A minibinder for the cobalt import ATP-binding protein CbiO

An aspartate stands out in this site, a negative charge at the end of a strand with three consecutive leucines. It belongs to our target, the cobalt import ATP-binding protein CbiO from Enterobacteriaceae. All structures and outcomes here came from prediction, and none from laboratory measurement.

The target sequence, possibly a single domain: MAEDEIARRIDDALTLVDAQHFRRQPIQCLSHGQKKRVAIAGALVLRARYLLLDEPTAGLDPSGRTQMIDIIKRIVAQGNHVVISSHDIDLIYEVSDTVYVLRRGEVLAEGTPGEVFAQRELIEQAGLSQPWLVKLHAELGLPLCKTEAEFFRRMREKGTV

The starting binder, of 93 residues: GYIFAIISDTYKKKNPEDYIEEIKEEVKELLEEFLEEKDYEDSEVEVEIFEDENNIFYTIPFDSDDDDDEEISPRDLVNLLIKIRKVFKRILS

This is the structural model for those sequences.
Amino acid sequence: MAEDEIARRIDDALTLVDAQHFRRQPIQCLSHGQKKRVAIAGALVLRARYLLLDEPTAGLDPSGRTQMIDIIKRIVAQGNHVVISSHDIDLIYEVSDTVYVLRRGEVLAEGTPGEVFAQRELIEQAGLSQPWLVKLHAELGLPLCKTEAEFFRRMREKGTV
Amino acid sequence: GYIFAIISDTYKKKNPEDYIEEIKEEVKELLEEFLEEKDYEDSEVEVEIFEDENNIFYTIPFDSDDDDDEEISPRDLVNLLIKIRKVFKRILS
């Protein structure tokens, strides 16, 4: 029946965004991070292949930010395309396949996160800072790593401990 | 799926709560125009926007209608995002 299928889609979407516990709660009772996850779940019920997310981590505490990152990765793993607008440079460095830097409506740079964020002067002209992992590479000559976990793993191996 | 795009256009925000419906209407029109230009005119368009601690969070889900439709290119999606952020900048700055 169509009603049973809709209910199932809602359950699947809420589970994907870790919001199944909030299904029956009024929107006014939810935290800001819970509201964002419910909004994303609603988009998933529509089975959209393309999601545009503006500032997905703004206003979130560290645990909420980590959770949002994991949700975005799960959405992409299911075959959806996500376009993110954000000033959270470390989020973008971690999750993006391709980065576009915009200024005044024009694309200043396009490429992989490593290629784009290595251009320090361009990033500063755009009013941004380099990701800290990129700074470690650029300023200290350390290996360019995509994640903190990779960086610390490689540093521990070099340290001979 | 793929993840792309990031943005440096900064602007000072007005109180977004007063402008949410205007923004939704203009963004919906932009998305509908974009989909029509790419021959996806039968696609349903939904816009979710809410204010969160003086930031705007939105999701814009959309799909092409047809299994045989070409995927929307990353550059076209970025151009759409640029147009959307111009609306935000005009209304909120």

That aspartate, target Asp54, began in a salt bridge with Arg85 on the binder's second helix. The binder's first strand paired with the target strands carrying Val82 and Thr98, while its third paired with target Tyr50 and Leu52. Each variant was made by mutating the current lead, initially this binder, and was compared with it.

1. Ile6Trp/Phe62Trp/Arg85Glu ranked far lower than the start. No reliable complex was predicted. Binder Ile6 had lightly brushed target Ile84 and Leu102, and binder Phe62 had rested on target Tyr50. Tryptophan may have crowded either strand position, and glutamate at 85 could have repelled target Asp54, but these possibilities were not separated.

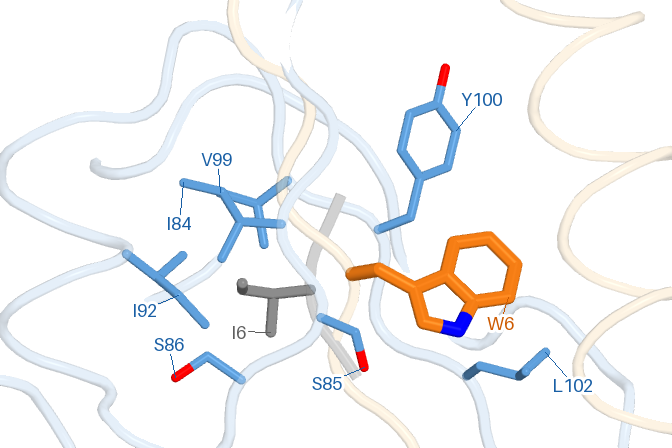
Ile6Trp near target Ile84, Ser86 and Leu102, with the old side chain in gray, the new one in orange and target residues in blue. Each close-up shows one of several predicted models, with close polar atoms joined by dashes; the description keeps to bonds found in a majority of the models.

2. Leu77Gln/Ile82Val/Lys86His was far inferior by the score. Again the model could not place the binder with confidence. On the second helix, Leu77 had lain against target Tyr50 and Val83, Ile82 against target Leu102 and Gly105, and Lys86 at the edge of target Gly105. A polar amide and a shorter side chain plausibly suited those nonpolar patches less well.

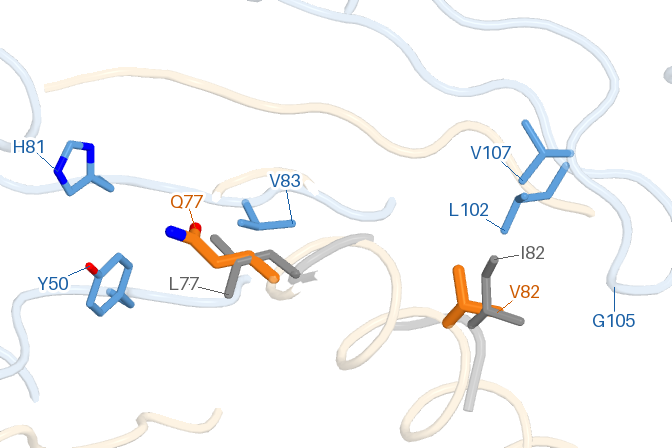
Leu77Gln and Ile82Val with target Tyr50, Val83, Leu102 and Gly105.

3. Ser8Ala/Asp52His/Tyr58Leu ranked higher and became the current lead. Just beyond the first strand, serine had only grazed target His87, whereas alanine settled against target Ser85 and Ser86 and formed a backbone hydrogen bond with the latter. Binder His52 still touched target His32, though without the aspartate's hydrogen bond. Binder Leu58 kept the contact with target Asp54 and added a backbone bond to it. Longer strand pairing may explain the gain, although no single mutation could be credited.

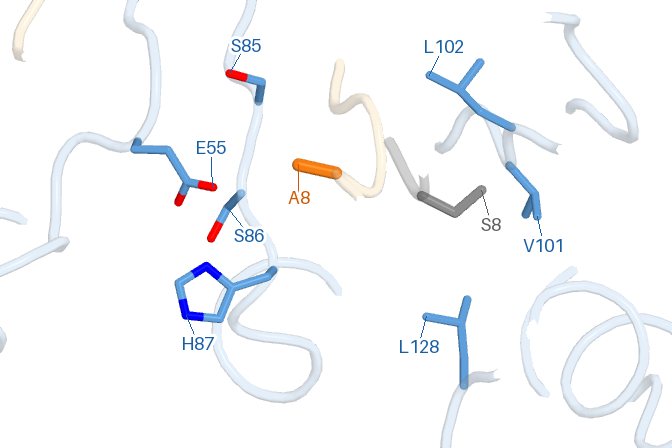
Ser8Ala beside target Ser85, Ser86 and His87.

4. With Ile3His/His52Lys/Ile82Tyr, the ranking fell far below the current lead. Histidine in the first strand lost isoleucine's contacts with target Ile72 and Ile84, and binder Lys52 all but let go of target His32. Binder Tyr82 gained a hydrogen bond to the backbone of target Gly105. One likely cost was putting a polar ring into a largely hydrophobic pocket.

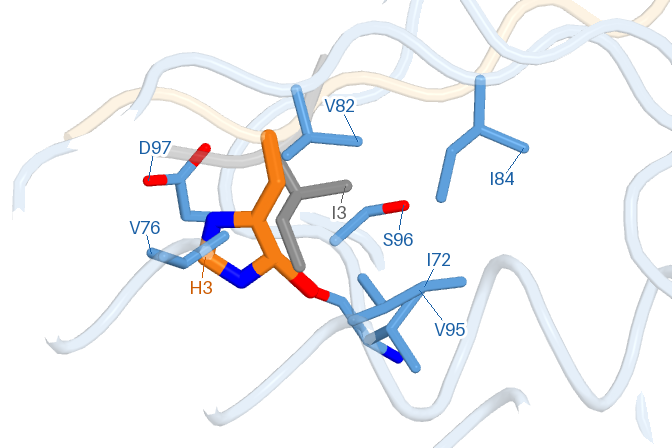
Ile3His among target Ile72, Val76, Ile84 and Val95.

5. Ile3Leu/Ile7Leu scored about level with the current lead, which was kept. Binder Leu3 occupied much the same pocket and also reached target Val82. Binder Leu7 retained target Ile89, Ile92, Phe117 and Leu128, exchanging Val99 for His87. Both first-strand pockets seemed to accept a differently branched hydrocarbon of the same size.

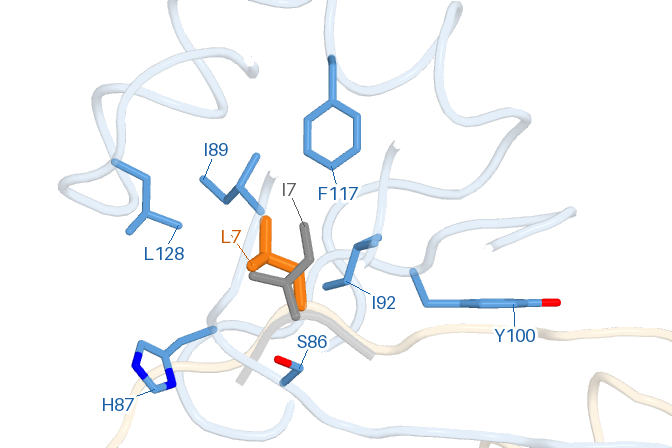
Ile7Leu among target Ile89, Ile92, Phe117 and Leu128.

6. Gly1Ser/Ala8Glu proved far inferior by the score. The binder's first residue traded its backbone bond with target Val76 for one to target His81. Glutamate at 8 touched target Leu102 but gave up alanine's packing on target Ser85 and Ser86, along with the backbone bond. Both ends of the strand had changed their hold, perhaps because larger side chains fitted poorly there.

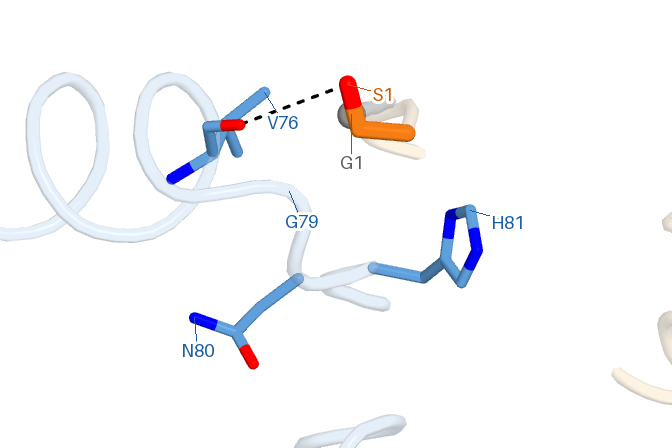
Gly1Ser near target Val76 and His81.

7. Phe4Arg/Glu71Asp was superior by the score and took over as the current lead. Arginine kept phenylalanine's backbone bonds and its contacts with target Val83, Thr98 and Tyr100, presumably using the hydrocarbon part of its side chain. In the loop, Glu71 had lacked a steady partner, but the shorter aspartate formed a salt bridge with target Arg49. Binder Ile72 also regained its hold on target Tyr50. The new charge pair was a plausible contributor, though it was not tested alone.

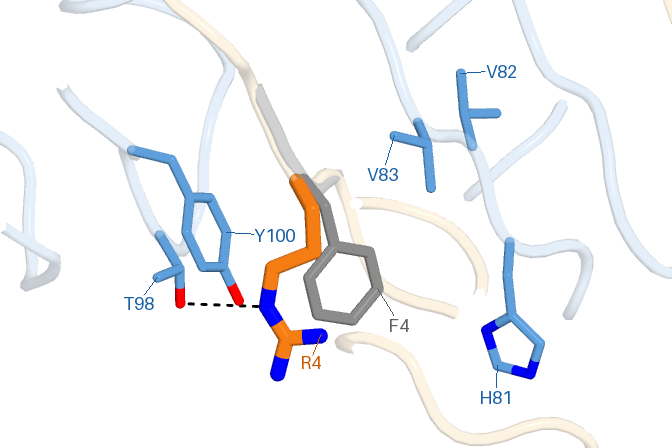
Phe4Arg against target Val83, Thr98 and Tyr100.

8. Arg4Met/Ala5Gly/Ile72Ala ranked far lower. Methionine lost contact with target Thr98. Glycine kept the backbone bonds but had no methyl group to set against target Ile84 and Ile92. In the binder loop, alanine scarcely reached target Tyr50, where isoleucine had supplied packing and a backbone bond. The combined loss of packing probably mattered, and glycine may also have loosened the strand.

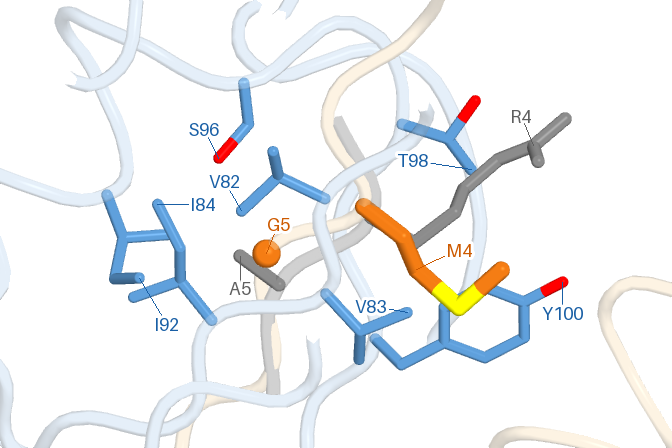
Arg4Met and Ala5Gly near target Val83, Ile84, Ile92 and Thr98.

9. Ile3Val/Leu58Ala left the ranking essentially unchanged, and the current lead stayed. Valine no longer reached target Ile72 or Val76, and alanine stopped packing against target Asp54. Both preserved their backbone hydrogen bonds, suggesting that strand pairing counted for more here than completely filling the space.

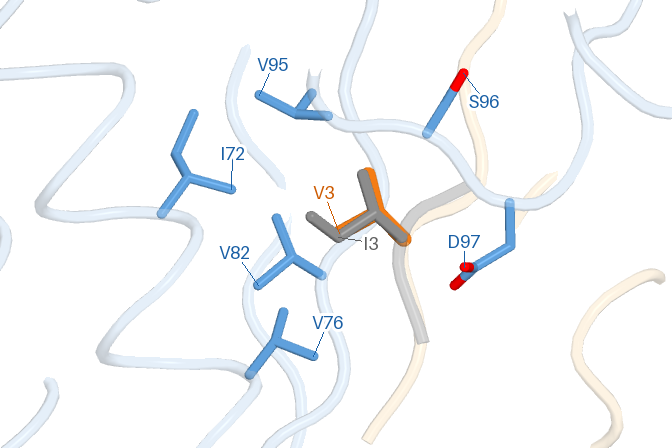
Ile3Val with target Ile72, Val76, Val95 and Ser96.

10. For Arg4Phe/Ile7Phe/Ala8Ser, the result was a far lower rank. Binder Phe4 lost target Tyr100, and binder Ser8 kept the backbone bond to target Ser86 without packing on it. Phenylalanine at 7 lost target Val99 and Phe117 while gaining His87. The ring may have been awkward in a pocket that accepted leucine, but the other two mutations undid parts of earlier gains and could share the blame.

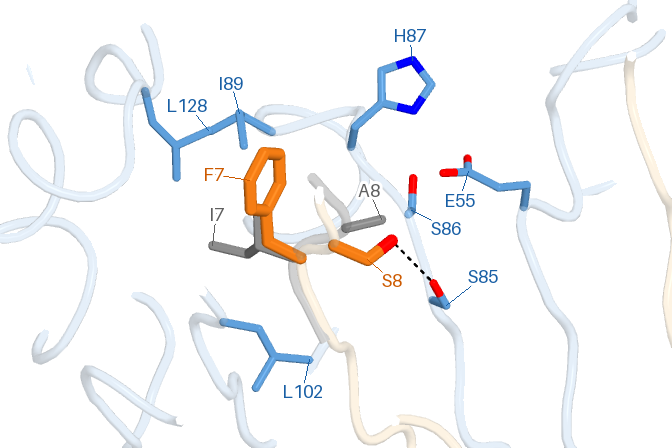
Ile7Phe and Ala8Ser near target Ser86, His87, Ile89 and Leu128.

11. Ala8Gln/Thr10Ser/Pro61Ile was inferior by the score. Glutamine hydrogen-bonded to target Ser85 but, like glutamate before it, forfeited the backbone bond to target Ser86. Binder Ser10 made only slight contact with target His87, on which threonine had rested. In the third strand, isoleucine extended proline's contact with target Ala43 to Ala48 and Leu51. That extra packing apparently did not offset the losses.

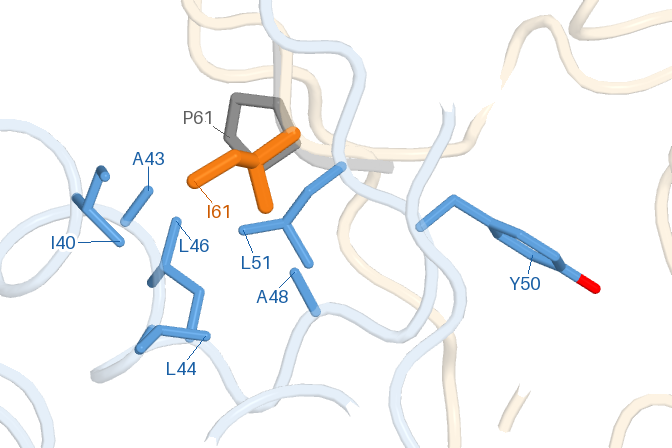
Pro61Ile beside target Ala43, Ala48 and Leu51.

12. Ile60Ala/Phe62Leu/Leu80Ala ranked higher, giving a new current lead. All three original side chains, two on the third strand and one on the second helix, had pressed on target Leu52. Now only binder Leu62 did, and it no longer packed on target Tyr50. Backbone bonds to target Leu52 and Tyr50 survived, while one to Arg49 disappeared. The contacts did not readily explain the gain, though relief of crowding was one possibility.

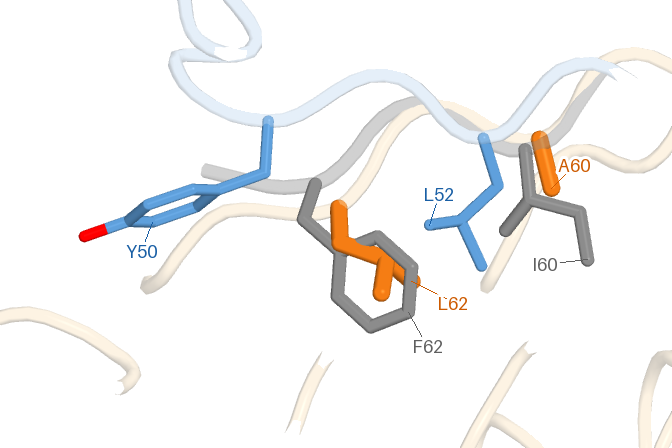
Phe62Leu and Ile60Ala with target Tyr50 and Leu52.

13. Glu48Val/Val78Ile came out inferior by the score. On the second strand, valine touched target Ala39 as glutamate had. On the helix, isoleucine kept target Tyr100 and added target Val83, which binder Arg4 ceased to touch. The larger side chain may have competed with its neighbour for that surface, though removing the glutamate's charge could also have mattered.

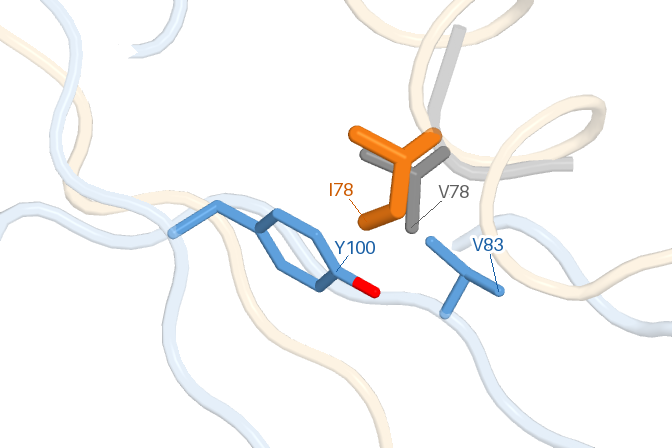
Val78Ile against target Val83 and Tyr100.

14. Tyr2Ala/Arg4Tyr ranked about the same as the current lead and was not carried forward. Alanine gave up target His81 but kept the backbone bond to target Val82. The new tyrosine at 4 left target Thr98 and Tyr100 to pack on target His81 and hydrogen-bond with it. One tyrosine may thus have stood in for the other.

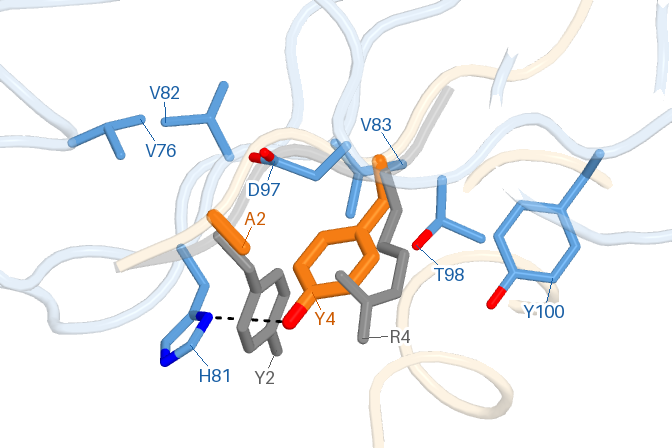
Arg4Tyr and Tyr2Ala near target His81, Val82, Val83 and Tyr100.

15. Arg75Met/Leu77Met/Val78Phe was far inferior by the score. Along the second helix, methionine at 75 lost both the salt bridge to target Glu110 and the contact with target Val107. Binder Met77 kept target Tyr50 but lost target Val83, while binder Phe78 stayed on target Tyr100. The missing charge pair and altered packing were both plausible causes.

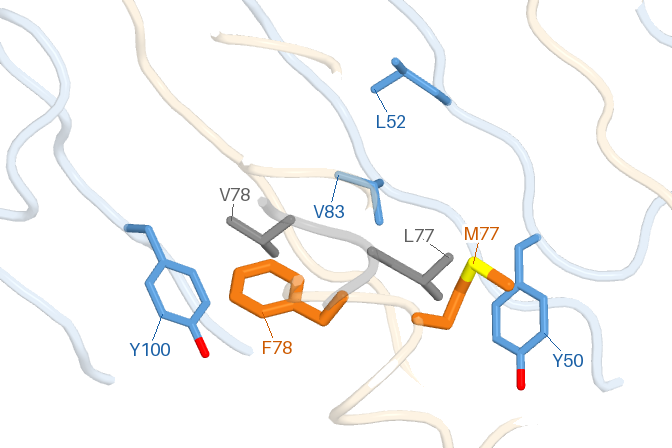
Leu77Met and Val78Phe with target Tyr50, Val83 and Tyr100.

The best design was variant 12, which also carried the mutations of variants 3 and 7. It ranked far higher than the start, and its interface was predicted with confidence.

Its sequence: GYIRAIIADTYKKKNPEDYIEEIKEEVKELLEEFLEEKDYEDSEVEVEIFEHENNIFLTAPLDSDDDDDEDISPRDLVNALIKIRKVFKRILS

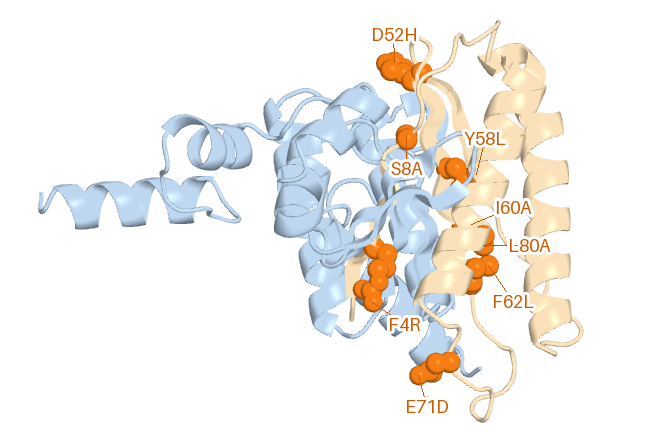
The final complex, with the target in pale blue, the binder in pale orange and side chains that differ from the start as orange spheres.

What did this target want? Since mutations came in groups, preferences at single positions remain inferences. The predictions favored a first binder strand paired on both sides, with target Val82 to Ser86 and Asp97 to Tyr100. They favored aliphatic side chains at binder positions 3 and 7, and alanine at 5 and 8. Arginine served at 4, as did tyrosine when position 2 was alanine.

On the third strand, the predictions favored backbone bonds from binder positions 58, 60 and 62 to target Asp54, Leu52 and Tyr50, with modest side chains there and at helix position 80. Binder Ile72, Leu77, Val78 and Ile82 supplied nonpolar cover for target Tyr50, Val83, Tyr100 and Leu102. Charges were best matched, with binder Asp71 facing target Arg49, binder Arg75 facing target Glu110, and binder Arg85 facing target Asp54.

The changes to avoid, as far as the predictions went, were polar groups at binder positions 3 and 77, glycine at 5, long side chains at 8, large rings at 6, 7 or 62, extra bulk at 78, and loss of the arginine at 75 or 85.